# Side-chain changes in a nanobody against a DUF3052 family protein

The site on this DUF3052 family protein poses a mixed chemical problem. Tryptophan, proline and valine side chains lie among several arginines, on a surface assembled from helix, strand and loop. A binder must cover the nonpolar parts without leaving charges or backbone polar groups stranded away from water.

Target sequence: MSTKTVAEKLGIKPGHAVHVINAPGDYAQLVGGLPEGAEVTATGPADAVHLFAEGKIELDASIKEAIDAVRPGGLLWVSYPKGGASDINRDSLWPTFTPYGWRPVRQISVDARWSALRFRPDGDVRGTGNRFT

Starting nanobody (VHH) sequence: QVQLVESGGGMVQPGGSLRLSCAASGFFSGNTYDSWVRRAPGKGPEWVSTIFGAGGIIYYADSVKGRFTISRDNAKNTLYLQMNSLKPEDTALYYCARIGVNYSFGDISDYWGQGTQVTVSS

In silico complex, binder last:
Amino acid sequence: MSTKTVAEKLGIKPGHAVHVINAPGDYAQLVGGLPEGAEVTATGPADAVHLFAEGKIELDASIKEAIDAVRPGGLLWVSYPKGGASDINRDSLWPTFTPYGWRPVRQISVDARWSALRFRPDGDVRGTGNRFT
Amino acid sequence: QVQLVESGGGMVQPGGSLRLSCAASGFFSGNTYDSWVRRAPGKGPEWVSTIFGAGGIIYYADSVKGRFTISRDNAKNTLYLQMNSLKPEDTALYYCARIGVNYSFGDISDYWGQGTQVTVSS
């Protein structure tokens, strides 16, 4: 089992401004404590943005705020409920973000209820394979 | 490495049908998203359709809904696009793509084919 906190798995660093959208409760507690000097902020721009969405309606209402709040090179995480109860999931989040030019790159578990999926701008992603020209 | 080869393009009259195939070779671990994208003469790429994961979640561009059907045969490692009721504006070079993501490690792999031409004219 990993000994890292959720905040560490999310890549949140000391001093980071963290913009949290629709938090289900106390964010610092949820992520196992924030690193020294990191703090939740009411707005962007932020080093990390963490959007929580119960479903498609809430996601659609908040997606532009989340994208606009993250600083260049910053962290964008989207959490969605585990299991089958929601009308969003890991696979449906991909096409939701495609029009904005962001793609999913990593997933972690936050807790028994929430998964988190990291997105990056398409142009920032390095991987294997060929490129479309 | 993964290679994608499209086939099945050709010339058809308006109202006709074609089925495009995209044969994939090579092994891919992790989750995959398979897409068709087209490029009409003098235009940029236009997304057509995507099929996601083992659950078969499917999305279409509005311009092709009801006329095109994406499918995948996992045993043959082949992606298909059935195109019905073809129109002159469907004329384009059609590419398939496979995007692989290992979410645990953040590994991303994008593979594109060379394209197959579809021409719809009288």

Every structure and binding outcome here comes from prediction, and none from measurement. Residues are numbered sequentially along each chain, without an antibody numbering scheme. Each step mutates the baseline, meaning the best design so far, and is compared with it.

## 1. V101F

Binder V101, in CDR3, rests against target W94 and V105. The V101F variant seems, by prediction, to bind less strongly than the baseline and is set aside. No reliable pose emerges, so crowding by the larger ring is only a possible explanation.

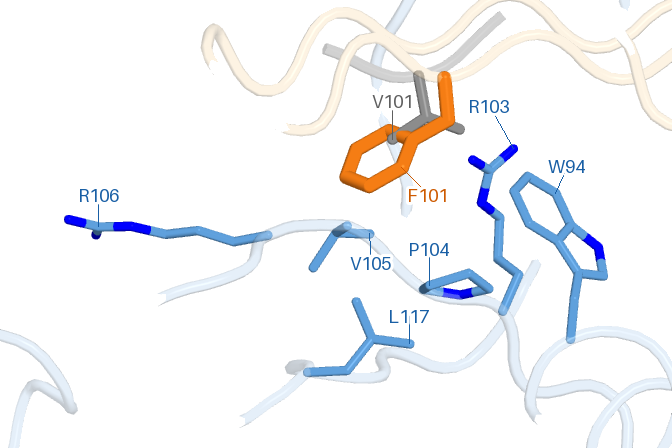
V101F near target W94 and V105, with the old side chain gray, the new one orange and target residues blue. Each close-up shows one of several predicted models, with close polar atoms joined by dashes; the text follows the consensus of the predictions, so the two can differ.

## 2. I108F

Binder I108, also in CDR3, contacts target V105 and V125 and shares a backbone hydrogen bond with target T128. Predicted binding is looser with I108F, so isoleucine stays. The variant cannot be placed with confidence; a flat ring may fit the two valines less well than a branched chain.

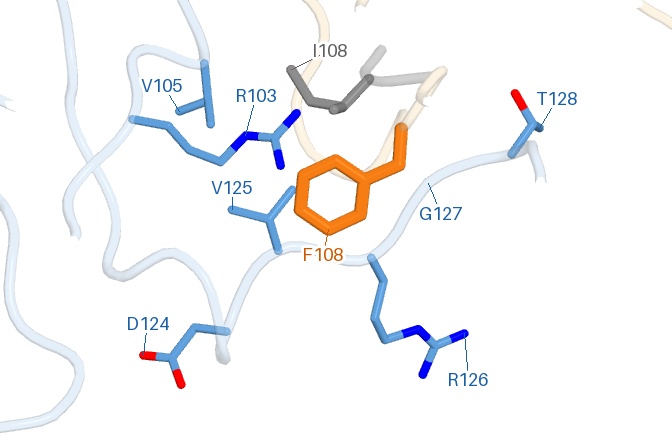
I108F overlaid on the earlier pose, near target V105, V125 and T128.

## 3. D110I

Binder D110, in CDR3, forms a salt bridge with target R103 and backbone hydrogen bonds with target T128 and N130. D110I tends to worsen computed binding and is dropped. Its pose is uncertain, but isoleucine cannot pair with arginine, which is a plausible cost.

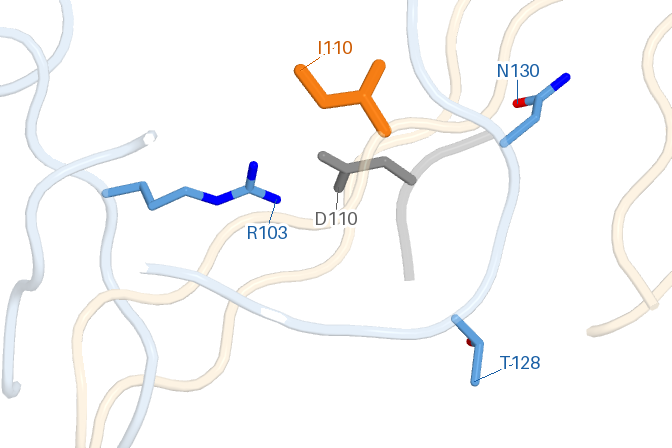
D110I overlaid on the earlier pose, with target R103, T128 and N130.

## 4. N31Y/Y103Q

Binder N31, in CDR1, only grazes target R90. Binder Y103, in CDR3, contacts target R90, P104, R106, Q107 and L117 and pairs with the Q107 backbone. Modeling suggests that N31Y/Y103Q loses affinity, and neither mutation is kept. There is no dependable pose. Removing a well-surrounded ring could be responsible, but the two effects are not separated.

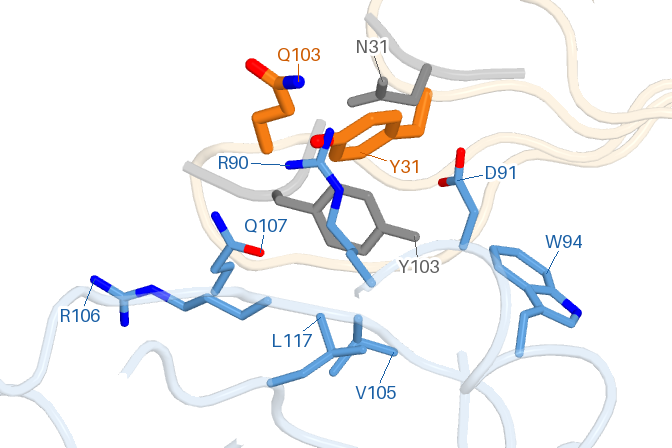
N31Y/Y103Q overlaid on the earlier pose, near target R90, R106, Q107 and L117.

## 5. N31W

This step changes only binder N31, with its marginal contact to target R90. Predicted affinity goes down with N31W, and the starting design remains the baseline. The variant's placement is unresolved, and the old contact is too slight to explain the loss.

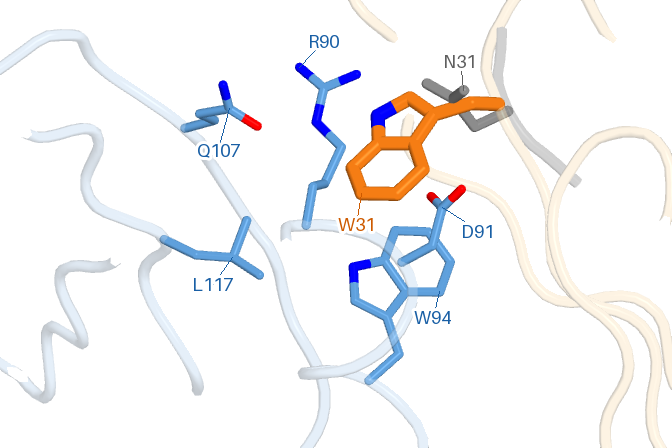
N31W with target R90, D91 and W94.

## 6. I99F

Binder I99, early in CDR3, lies against target W94. The I99F variant is predicted to bind more strongly and becomes the baseline. The new ring makes only glancing contact with target W94 and R103, so the contacts do not explain the gain. An effect on the shape of CDR3 is one possibility.

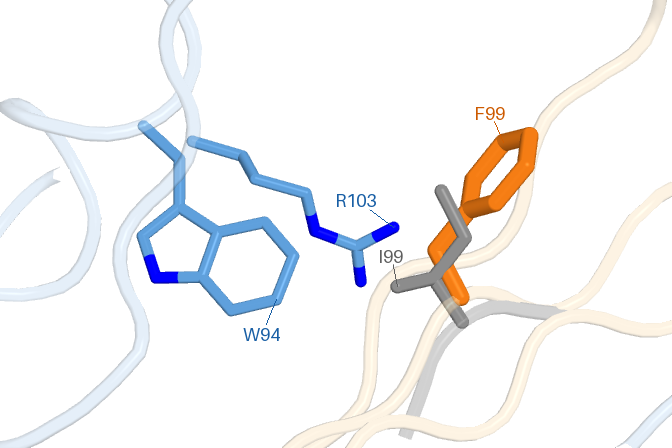
I99F with target W94 and R103.

## 7. F52D/S109I

Binder F52, in CDR2, covers target W94 and P95, while binder S109, in CDR3, brushes target T128. Binding is expected to be looser with F52D/S109I, and the pair is discarded.

The pose shifts as D52 forms a salt bridge with target R90, and I109 skims target G127 to G129. Contacts appear elsewhere, but binder Y33 and V101 leave target W94, and binder Y59 leaves target P95. The charge pair may not repay this lost packing, although neither mutation is tested alone.

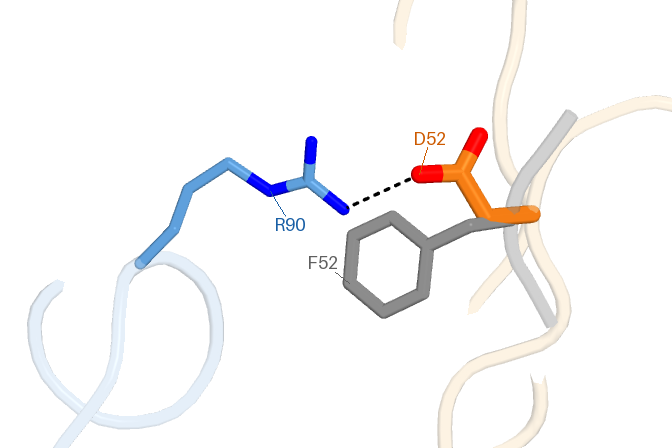
F52D with target R90, the old binder overlaid on the new pose.

## 8. G55H

Binder G55, in CDR2, scarcely reaches target D91. G55H tends to worsen predicted binding, so glycine stays. Histidine engages D91 no better. Binder W47 gains contact with target T98, but hydrogen bonds from binder R39, I108 and D110 to the target's terminal loop are lost. Replacing a flexible glycine may disturb how the nanobody sits.

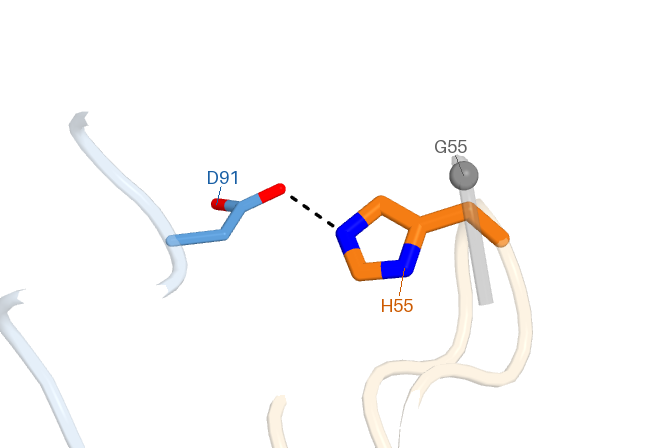
G55H with target D91.

## 9. Y33A/F52V

Binder Y33, in CDR1, and F52 both contact target W94, and F52 also meets target P95. Modeling suggests that the binder gains affinity with Y33A/F52V, and both mutations are carried forward.

A33 still touches W94, while V52 contacts target D91 and W94. Smaller nonpolar groups may accommodate the bulky tryptophan more easily, without the charge introduced in step 7. The gain belongs to the pair.

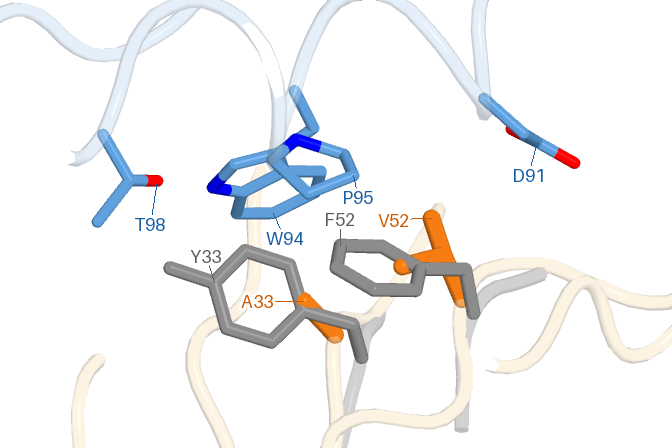
Y33A/F52V with target D91, W94, P95 and T98.

## 10. Y59V

Binder Y59, in CDR2, leans on target P95. Computed affinity goes up with Y59V, which joins the baseline.

Valine reaches both P95 and P99 of the target. Binder W47 gains target T98 and P99, and binder I57 gains P95, although binder I108 loses contact with target R103. A compact side chain probably lets this face of the nanobody settle against the helix, bringing neighboring residues into play.

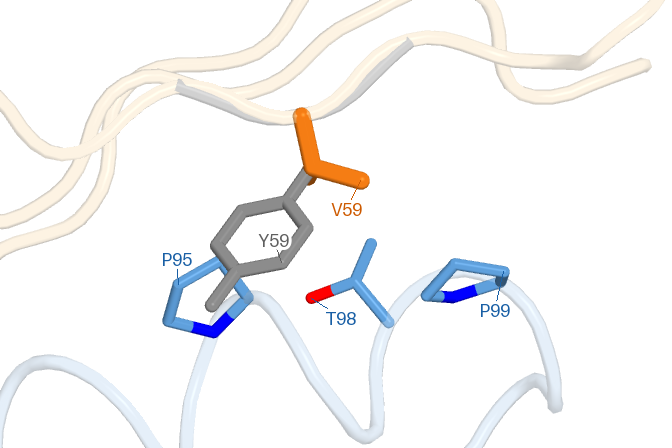
Y59V with target P95, T98 and P99, the old binder overlaid on the new pose.

## 11. I108F/D110E

Binder I108 now contacts target V105, V125 and G127 and hydrogen-bonds to T128, while binder D110 pairs with target R103. Predicted binding is far looser with I108F/D110E, and the baseline stands.

F108 keeps the valines but loses G127 and one bond to T128. E110 bridges target R103 and R131, while binder I57 and V59 lose target P95 and P99, respectively. The extra salt bridge apparently cannot offset a poorer fit.

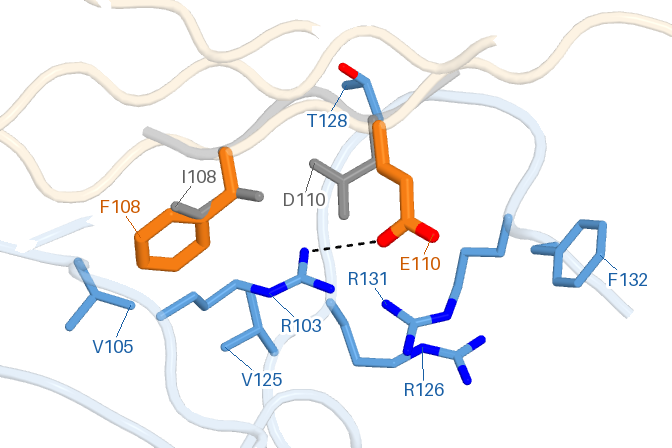
I108F/D110E with target R103, V105, V125, T128 and R131.

## 12. V101F/I108F

Binder V101 and I108 share target V105, with the first also touching target W94 and the second the terminal loop. The V101F/I108F variant appears in the model to bind less strongly and is not retained.

F101 moves to target R90 and Q107, and F108 leaves the loop for target W94, P104 to R106, and L117. Binder Y103 loses its backbone pairing with Q107. The two rings seem to rearrange CDR3 at the expense of established contacts.

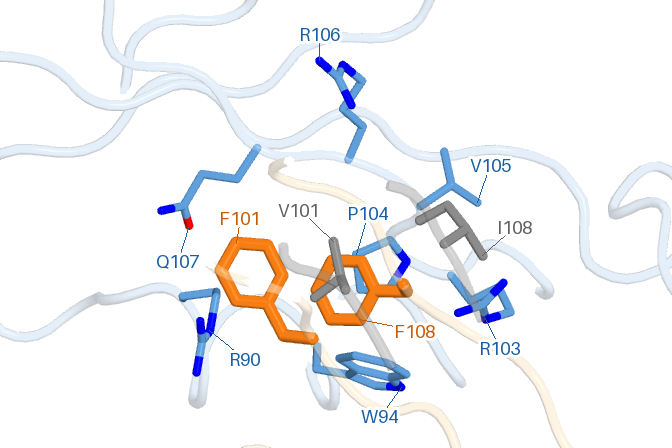
V101F/I108F with target R90, W94, V105 and Q107, the old binder overlaid on the new pose.

## 13. I108F

Binder I108, set against target V105, V125 and G127, is now mutated alone. I108F is expected to worsen binding greatly and is dropped. The ring retains both valines and the backbone pairing with target T128, but loses G127 and a second bond to T128. Binder W112 also stops packing against target N130, suggesting that the loop fits less closely around the larger residue.

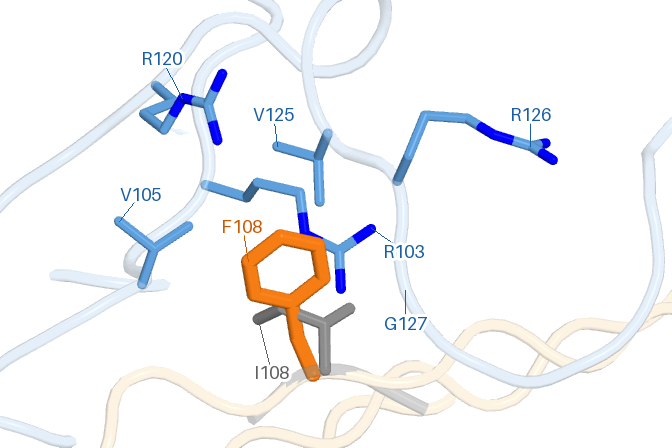
I108F with target V105, V125 and G127.

## 14. A33Y/I108F

Binder A33, touching target W94, reverts to tyrosine, while binder I108, beside target V105 and V125, again becomes phenylalanine. Modeling suggests that A33Y/I108F loses affinity, leaving the baseline unchanged.

Y33 contacts W94 and hydrogen-bonds to target D91, and F108 behaves as in step 13. Binder W47, V52 and I57 each lose a helix contact. The loss is milder than with I108F alone, so tyrosine may partly compensate in this setting.

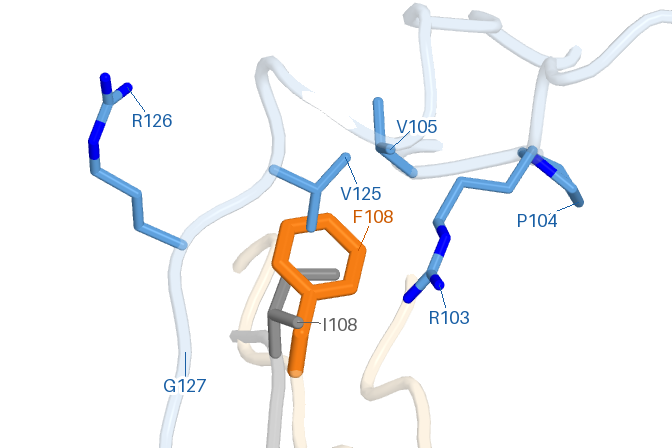
I108F, one mutation of the pair, with target R103, V105, V125 and G127.

## 15. V101F/D110E

Binder V101 sits against target W94 and V105, and binder D110 holds target R103, T128 and N130. Predicted affinity falls sharply with V101F/D110E, and neither is kept.

In a shifted pose, F101 contacts target R90 instead. E110 keeps the salt bridge but loses both backbone bonds. New polar contacts form with target R106 and Q107, but they seem a poor exchange for the original CDR3 arrangement.

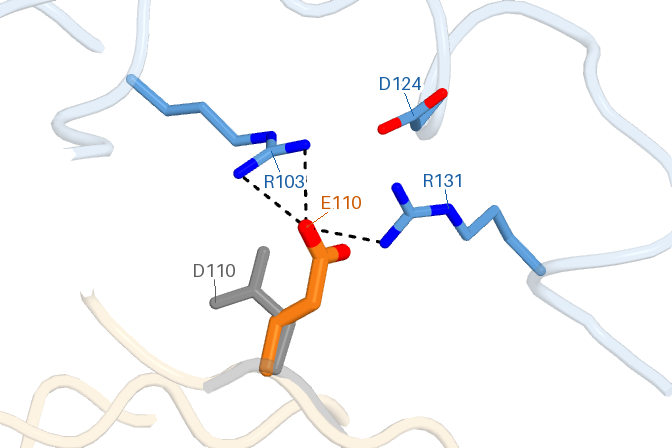
D110E with target R103, D124 and R131, the old binder overlaid on the new pose.

## 16. V101F

Binder V101, adjoining target W94 and V105, is changed alone in the current baseline. The V101F variant is predicted to bind much less strongly, so valine stays.

F101 keeps both partners and adds target P104, R106 and L117. Binder Y103, however, loses P104, R106 and its backbone bond to target Q107. The new ring probably competes with its own neighbor for the same surface.

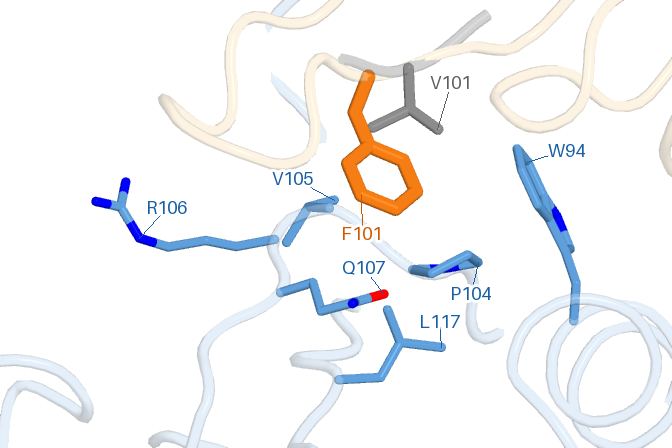
V101F with target W94, P104, V105, R106, Q107 and L117.

## 17. D110E

Binder D110, the partner of target R103, is lengthened by one methylene group. Computed binding is far looser with D110E, and aspartate is retained.

The salt bridge and backbone bonds survive, but the pose moves: binder W47 loses target T98 and P99, and binder I57 loses target P95. Accommodating the longer side chain may pull the nanobody away from the helix, even though the charge is unchanged.

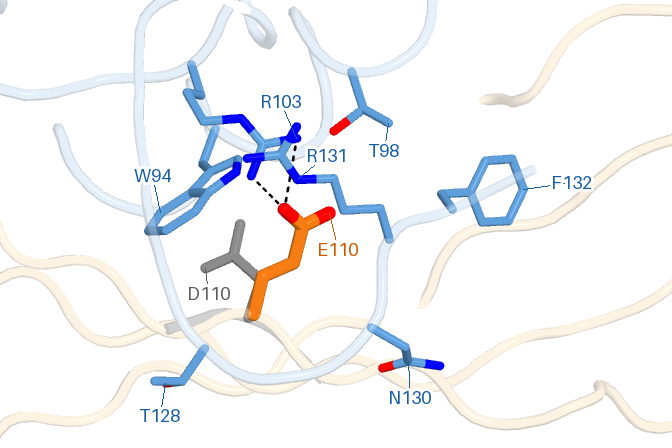
D110E with target T98, R103, T128 and N130, the old binder overlaid on the new pose.

## 18. V59F/Y111W

Binder V59 spans target P95 and P99, and binder Y111, in CDR3, lies on target G129. V59F/Y111W tends to worsen modeled binding and is not adopted.

W111 adds target N130, but F59 reaches only P95, and binder W47 and I57 lose proline contacts gained in step 10. This fits a preference for a compact residue at binder position 59, though Y111W may also contribute.

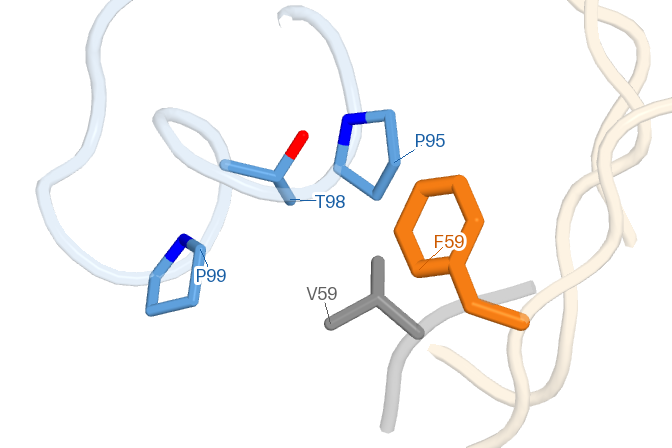
V59F with target P95, T98 and P99.

## The final design and what the target favors

The best design is the baseline reached in step 10, Y33A/F52V/Y59V/I99F. It is predicted to bind far better than the starting nanobody, with a confidently modeled interface.

Final sequence: QVQLVESGGGMVQPGGSLRLSCAASGFFSGNTADSWVRRAPGKGPEWVSTIVGAGGIIVYADSVKGRFTISRDNAKNTLYLQMNSLKPEDTALYYCARFGVNYSFGDISDYWGQGTQVTVSS

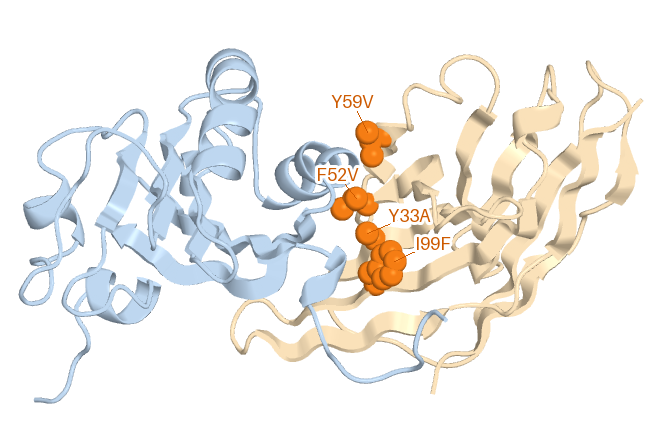
The final complex, with the target pale blue, the binder pale orange and side chains that differ from the start as orange spheres.

Against the target helix bearing W94, P95 and P99, the predictions favor compact nonpolar side chains: binder A33 and V52, introduced together, and V59, supported by W47 and I57. They also favor phenylalanine at binder position 99, which ends up against target R103.

Along the target's strand and terminal loop, they favor keeping the original CDR3 anchors. These are a small branched V101, an aromatic Y103 paired with the target Q107 backbone, an aliphatic I108, and a short acidic D110 facing target R103. Binder framework residues R39, P45, Y95 and W112 surround target F132, although no step tests them.

The predictions disfavor phenylalanine at binder positions 101 and 108, glutamate or isoleucine at 110, tryptophan at 31, histidine at 55 and, probably, aromatic rings at 59. A new salt bridge or a larger contact patch is expected to help little if it costs the fit elsewhere. The favored binder holds the helix, strand and terminal loop at once.